Researcher: The target is an N-acetyltransferase from Apibacter muscae, possibly one domain of it, and the binder is a nanobody.

Target sequence: MKKEIKTSNTIHLQPSLENDKILLSPLLKEDFLSLYKVASDPEIWEQHPNQNRWKKEIFEVFFNGAIESKGAFKILDKETNQIIGSTRYYNFNPIENSICIGYTFFSKVCWGKGINPKVKNLMLNYIFKYVTIVYFHVGSENNRSQIAIERLGAKKIDEKEITYYGEKPKLNFIYKIDKSEWSNS

Starting nanobody: QVQLVESGGGLAQAGGSLRLSCAASGRTLSGYLVAWFRQPPGKEREFVAAGDGITGNTYYADSVKGRFTISRDNAKNTVYLQMNSLKPEDTAVYYCAARDQNLGTTTEYFDYWGQGTQVTVSS

Modelled complex:
């Protein structure tokens, strides 16, 4: 890189983001029980890198990582005012001006209803004001997420072992979206 | 809290090699973006190389590409900068810096800095 790398900038990674059906709000410590009601379903995690996240003690570690990150959201259904999942910005990299989106899960009743692309669109539209690259780390056995990320237009560029917060390394596929390739919609 | 200590600096001849170490204490570097910066005499601090602790990706300034290699040993909680084919222009104080990759916000991109180690390359 020929340019000098700046050593400071502020990006707000927990804004309120919404459309007509969905609200993303900062995840708070007080949200643990409401979010765990969603996360306690083992089927949500069966393809994820850690299939045991439905267990309360394991989910506590996941949730503590979310709170400590200051990049995690609760996902709210605006019609019911219920928490239906969570998602997160993490791993901002000032060297290449990139960030990751992940730690995403939804209540099973939301699957197949087009909710994930709406959530990801809100997050991508916001973050591309500040970064030029978004990565997604998707477990190599997480076929649901792989299909979903590919449908967003992300490209698989690598396979690497990734260590999620408080967990053992697992093989992930690395997906990328460049700002220049993200829709001008 | 992370403390970073650089070592391995010193005097080298042009064309020679040096290996710098950045040893961390307090926390493991496995979740940290670790970068080397340098400040040549009378000049501003500039980026040299970085290693992503989550992905393993590496990044280099154009002036050092092909000559310098960043690596890490998580068991020793240490990041290395192997500097080959040294030039007088590489003379600088070299600093190790670290950023927690789990964090989503900061006023500084790198939260922890070492005190620096001097590298001097004679012609």
């Amino acid at each position: 890189m020929k340019k000098e790398i700046k050593t400071s900038n502020t990006i707000h990674l927990q804004p309120s983001l919404e459309n007509d059906k969905i609200l993303l709000s900062p995840l708070l410590k007080e949200d643990f029980l409401s979010l765990y009601k969603v996360a306690s379903d083992p089927e949500i995690w069966e393809q994820h890198p850690n299939q045991n996240r439905w267990k309360k003690e394991i989910f506590e570690v996941f949730f503590n990582g979310a709170i400590e990150s200051k990049g995690a959201f609760k996902i709210l259904d605006k019609e019911t005012n219920q928490i239906i999942g969570s998602t997160r910005y993490y791993n901002f990299n000032p060297i290449e001006n990139s960030i990751c989106i992940g730690y995403t899960f939804f209540s099973k009743v939301c699957w197949g209803k087009g909710i994930n692309p709406k959530v990801k669109n809100l997050m991508l539209n916001y973050i591309f004001k500040y970064v030029t690259i978004v990565y997604f780390h998707v477990g190599s056995e997480n076929n649901r997420s792989q299909i979903a990320i590919e449908r967003l237009g992300a490209k698989k560029i690598d396979e690497k072992e990734i260590t999620y917060y408080g967990e053992k390394p697992k093989l992930n596929f690395i997906y990328k979206i460049d700002k220049s390739e993200w829709s001008n919609s | 809290q992370v403390q970073l200590v650089e070592s391995g600096g010193g005097l080298a001849q042009a064309g020679g090699s040096l290996r710098l170490s950045c040893a961390a204490s307090g926390r493991t570097l496995s979740g940290y973006l670790v970068a080397w910066f340098r400040q040549p005499p009378g000049k501003e601090r500039e980026f040299v190389a970085a290693g992503d602790g989550i992905t393993g990706n590496t990044y280099y300034a154009d002036s050092v590409k092909g000559r310098f290699t960043i690596s890490r040993d998580n068991a020793k909680n240490t990041v290395y900068l192997q500097m080959n084919s040294l030039k007088p222009e590489d003379t600088a104080v070299y600093y190790c810096a670290a950023r927690d990759q789990n964090l989503g916000t900061t006023t500084e991109y790198f939260d922890y800095w070492g005190q620096g180690t001097q590298v001097t390359v004679s012609s």

Numbering runs sequentially along each chain, without an antibody scheme. Where is the site?

Modeller: It spans the target's N91 to E96 loop, its N-terminal stretch, a helix around S69 and a strand around K160. All structures and effects here are computed, with none measured experimentally.

Researcher: In the nanobody's CDR3, G104 has a backbone hydrogen bond with target S69. What does G104A do?

Modeller: Predicted affinity is much higher, and this candidate becomes the parent, the design that further mutations build on. Alanine keeps the bond and nestles against target L13 and Y89, while binder L103 gains a backbone bond with target F92. The methyl probably fills a small hollow and steadies the loop.

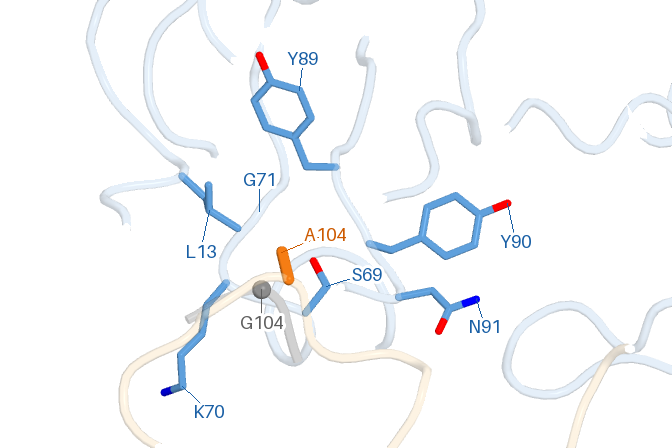
G104A near target L13, S69 and Y89, with the old residue gray, the new one orange and target residues blue. Dashes in these pictures mark polar contacts in a single prediction; a bond that most other predictions lack is treated as absent in the text.

Researcher: What about N102E+T105G+Y109V? In the parent, N102 hydrogen-bonds to the backbone of target G65 and touches S69 and Y165. T105 meets target K70, and Y109 lies against target I5, K6, F92 and P94.

Modeller: It ranks worse. Valine still reaches target F92 and P94 and adds T7 to N9, but glycine makes little contact and glutamate loses the G65 bond. That loss may contribute, though the three effects cannot be separated.

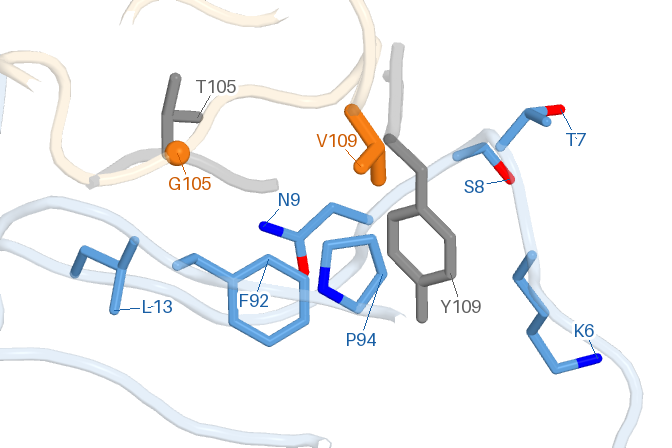
Y109V+T105G beside target T7, N9, F92 and P94.

Researcher: Q101 in CDR3 rests on target N91, hydrogen-bonding through both backbone and side chain. How does Q101L fare?

Modeller: The modelled interaction gets much weaker. Leucine retains the packing and backbone bond, but the side-chain bond disappears, as does binder L103's bond with target F92. Target N91 seems to need a polar partner.

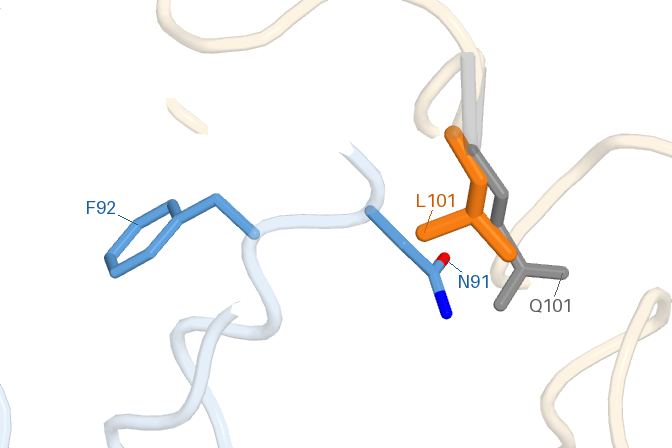
Q101L with target N91 and F92.

Researcher: And A104Y+T106W+T107H? A104 sits against target L13 and Y89, T106 bonds to target I11's backbone and touches F92, and T107 only grazes the target.

Modeller: That comes out far behind in the prediction. Tyrosine loses alanine's packing and backbone bond, tryptophan lies on target T10 and L13 without the I11 bond, and histidine stays peripheral. The larger rings may not fit where this loop runs close to the target.

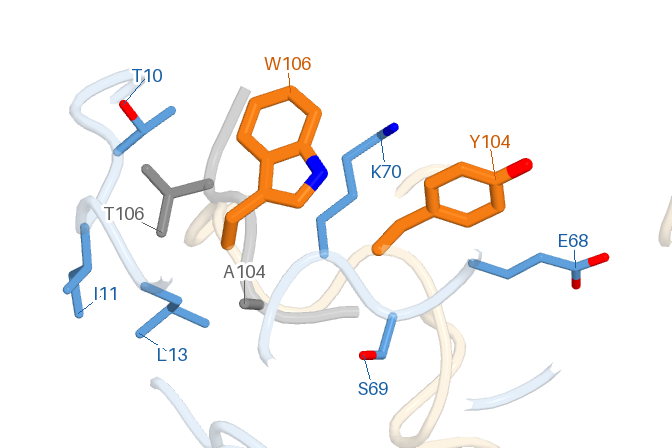
A104Y+T106W near target T10, L13 and S69, with the old binder laid onto the new pose.

Researcher: In CDR2, Y59 covers target I95 and E96 and hydrogen-bonds to the latter. What happens with Y59L?

Modeller: Predicted affinity is much lower. Leucine touches target I95 alone, and binder L103 loses its bond with target F92. Tyrosine probably suits this spot by offering a ring to the hydrophobic residue and a hydroxyl to the acidic one.

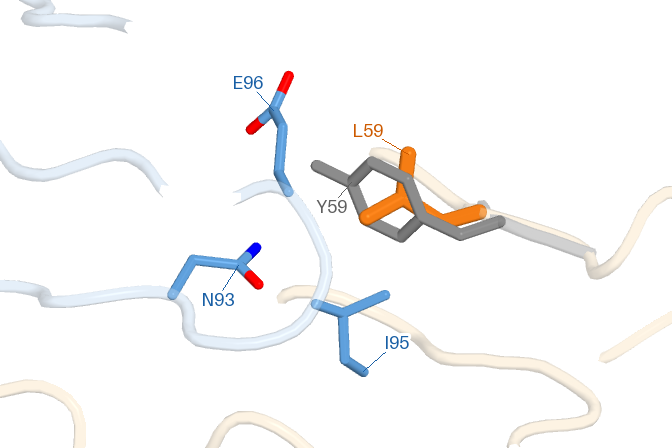
Y59L beside target N93, I95 and E96.

Researcher: Take I54V+Y109M+F110Y. I54 in CDR2 contacts target I162, while Y109 and F110 in CDR3 together cover target I5, K6, F92, P94 and I95.

Modeller: The predicted effect is strongly negative. The nanobody shifts, and none of the new residues holds a steady contact. Disturbing hydrophobic packing in two loops may unseat it, but no single mutation can be blamed.

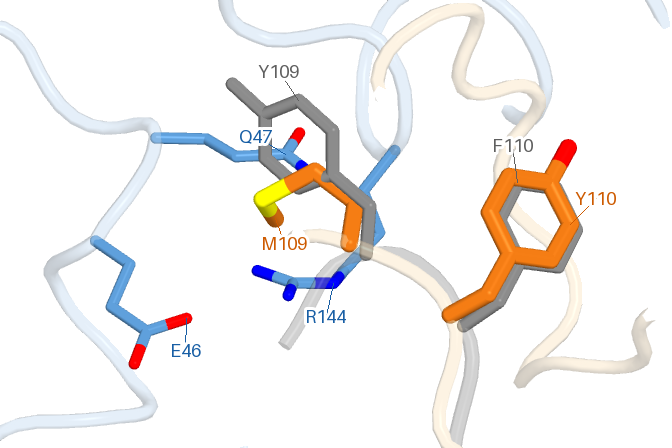
Y109M+F110Y with target E46, Q47 and R144, the old binder overlaid on the new pose.

Researcher: How about L33V+T107K+E108D? L33 in CDR1 only brushes target N93 to I95, and T107 and E108 skim the region around target T7.

Modeller: It ranks far worse. None of the replacements settles against the target, and binder R99 and L103 lose contacts with target F92, as does binder F110 with target P94. The old residues' faint contacts do not explain so large a drop.

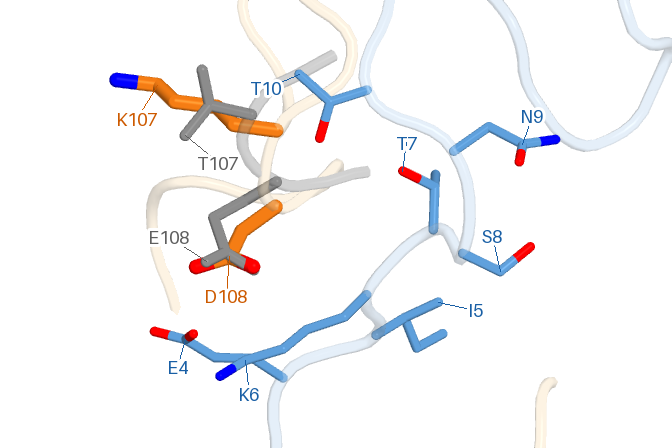
T107K+E108D along target E4 to T10.

Researcher: What of N102R+L103Y+A104V? These binder residues bond to the target backbone: N102 at G65, L103 at N91 and F92, and A104 at S69.

Modeller: The candidate falls far behind in the prediction. Valine keeps its bond and touches target L13 and Y90, but arginine and tyrosine lose theirs and make only glancing contact. The combined bulk plausibly pries the loop away.

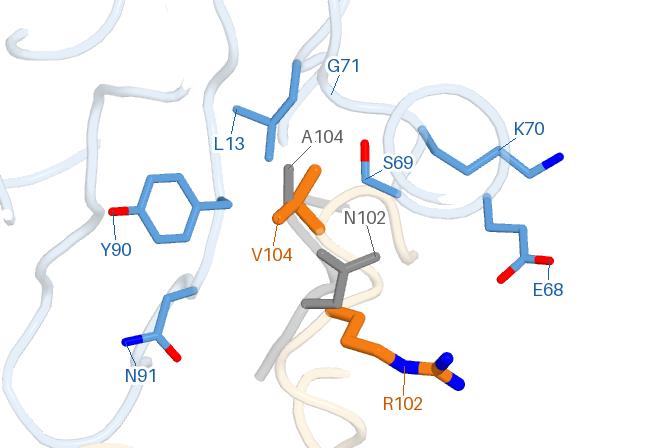
N102R+A104V near target L13, S69 and Y90.

Researcher: Consider T55P+L103V+E108T. T55 in CDR2 touches target K160 and bonds to it through the backbone, L103 pairs with target N91 and F92, and E108 hardly reaches target T7.

Modeller: It ranks much worse. No reliable placement emerges, so new contacts cannot be read. Proline restricts the backbone and valine branches close to it, so either might distort a bonded segment, but that is conjecture.

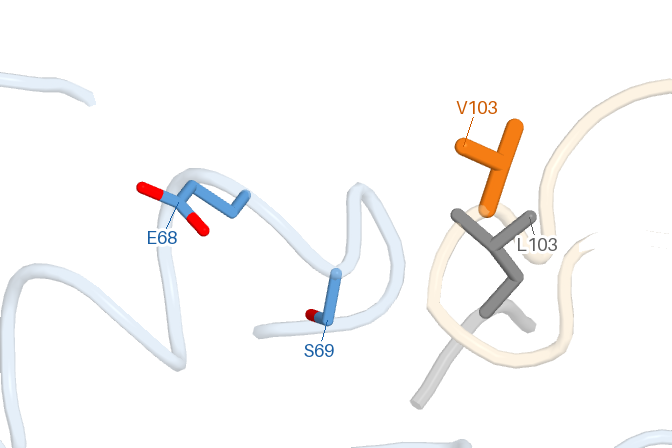
L103V with target E68 and S69.

Researcher: And N57Y+R99N+T106I? N57 in CDR2 just grazes target K160. In CDR3, R99 touches target F92 and bonds to its backbone, while T106 touches target I11 and F92 and bonds to I11's backbone.

Modeller: The modelled interaction gets stronger, making this the new parent. Tyrosine hydrogen-bonds to target D158 and lies across D158, K160 and I174. Isoleucine pairs backbones with target I11 and packs among L13, F92 and Y130. These additions probably outweigh losses that include arginine's contacts and binder T55's bond, though no mutation can be credited alone.

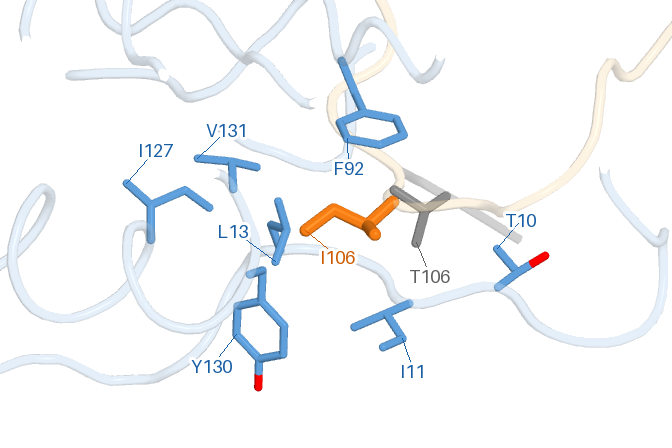
T106I among target I11, L13, F92 and Y130.

Researcher: On that parent, what does A50F+I54N+Y59L do in CDR2? A50 lightly touches target I95, I54 meets target I162, and Y59 covers target I95 and E96 while bonding to N93 and E96.

Modeller: The predicted effect is sharply negative, and the nanobody's placement becomes uncertain. Y59L was already costly alone on the earlier parent, so it probably contributes.

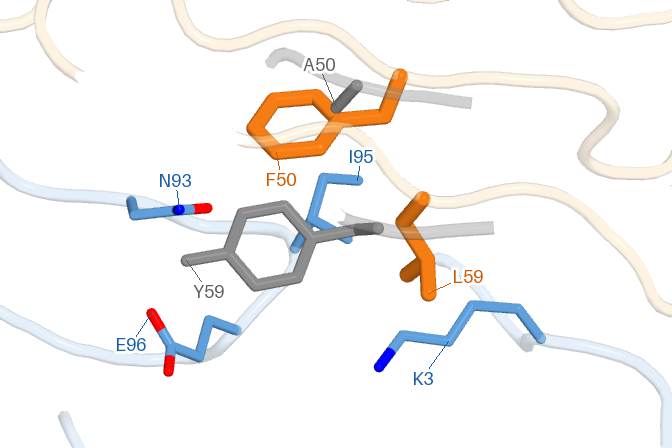
A50F+Y59L near target N93, I95 and E96.

Researcher: Binder F110 rests against target P94 and I95. What about F110Y alone?

Modeller: Predicted affinity is far lower. Tyrosine keeps target P94 but loses I95, and binder N102 loses its hold on target G65 and S69. The hydroxyl may be poorly accommodated on this hydrophobic patch, disturbing the rest of CDR3.

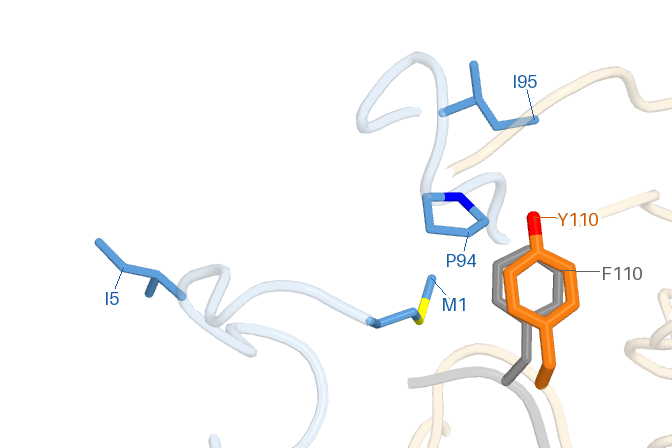
F110Y beside target I5, P94 and I95.

Researcher: Binder N102 bonds to target G65's backbone and contacts S69 and Y165. How does N102L compare?

Modeller: It comes out behind in the prediction. Leucine touches target G65, E68, S69 and Y165, but its side chain cannot hydrogen-bond. Packing apparently does not make up for the missing amide.

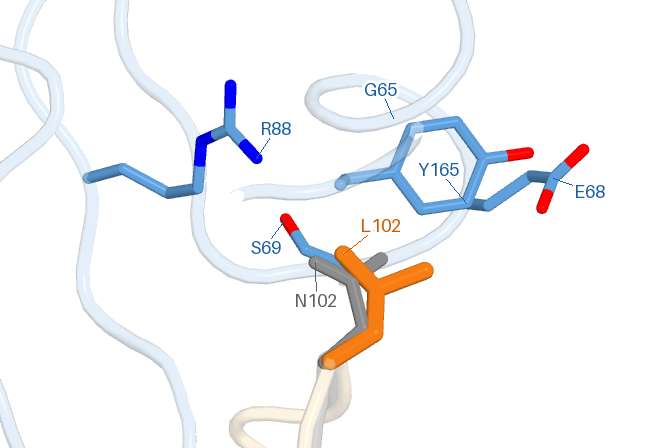
N102L with target G65, E68, S69 and Y165.

Researcher: And N102V, replacing the same asparagine with its bond to target G65?

Modeller: This ranks far worse than the parent. Valine merely brushes target E68 and S69, the pose moves, and binder L103 loses its backbone bond with target N91. Valine also lacks the amide, and its shorter, branched shape probably packs less well here than leucine's.

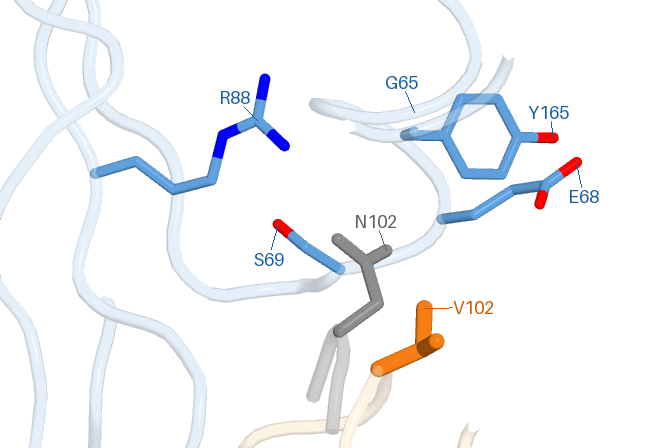
N102V with target G65, E68, S69 and Y165.

Researcher: In this parent, T105 of CDR3 touches target T10 and hydrogen-bonds to H12. What does T105D change?

Modeller: The modelled interaction becomes much weaker. Aspartate keeps both contacts, yet the nanobody shifts, losing the bonds from binder Q101 and N102 to the backbones of target N91 and G65. Local contacts do not explain this, though the charge might alter the loop's shape.

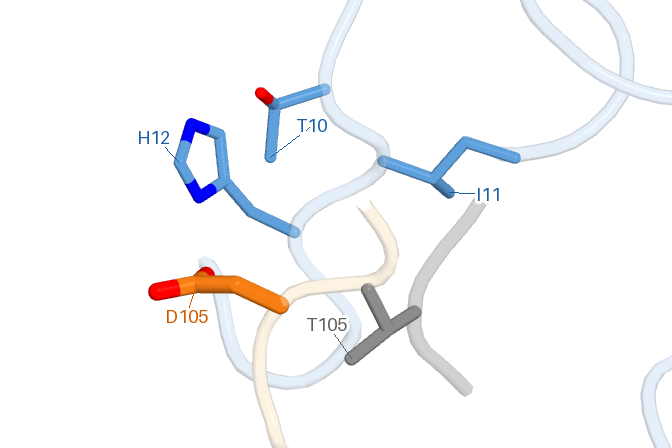
T105D beside target T10, I11 and H12, with the old binder superposed on the new pose.

Researcher: What about Y59N, where the binder's tyrosine bonds to target N93 and E96 and leans on I95?

Modeller: It lands far behind in the prediction, with no dependable pose. Asparagine is polar but short. Since leucine also fares poorly, the position probably needs reach, packing and hydrogen bonding together.

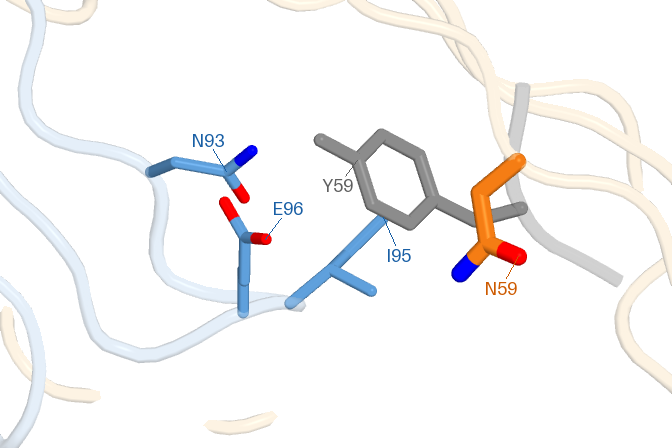
Y59N near target N93, I95 and E96.

Researcher: Which design is best overall?

Modeller: The one carrying N57Y+R99N+G104A+T106I, which ranks far better than the start and has a confidently predicted interface.

Its sequence: QVQLVESGGGLAQAGGSLRLSCAASGRTLSGYLVAWFRQPPGKEREFVAAGDGITGYTYYADSVKGRFTISRDNAKNTVYLQMNSLKPEDTAVYYCAANDQNLATITEYFDYWGQGTQVTVSS

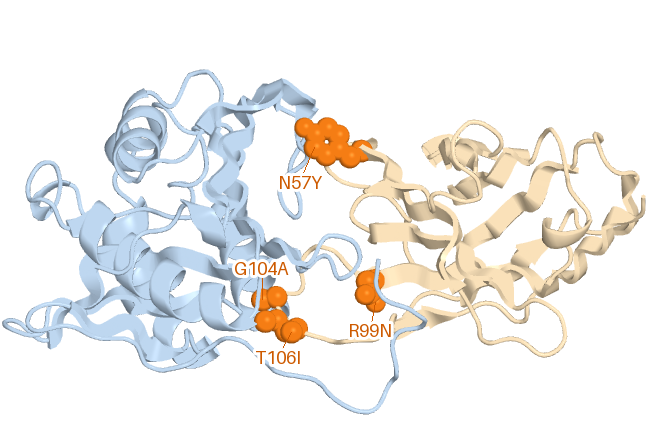
The final complex, with the target pale blue, the binder pale orange and side chains that differ from the start as orange spheres.

Researcher: So what does this target want from a binder?

Modeller: The predictions favor a CDR3 that pairs its backbone with target I11, S69, N91 and F92. On the binder, they favor amides at Q101 and N102 for hydrogen bonds, a small alanine at 104, threonine over aspartate at 105, and phenylalanine at 110 against target P94 and I95. In CDR2, Y59 supplies both ring and hydroxyl. Y57, facing target D158 and I174, and I106, facing target L13, F92 and Y130, extend the interface, though they are supported only jointly with R99N.

The predictions disfavor replacing those amides with hydrophobic side chains, shortening Y59, adding a hydroxyl at 110, or crowding several bulky residues into binder positions 102 to 107.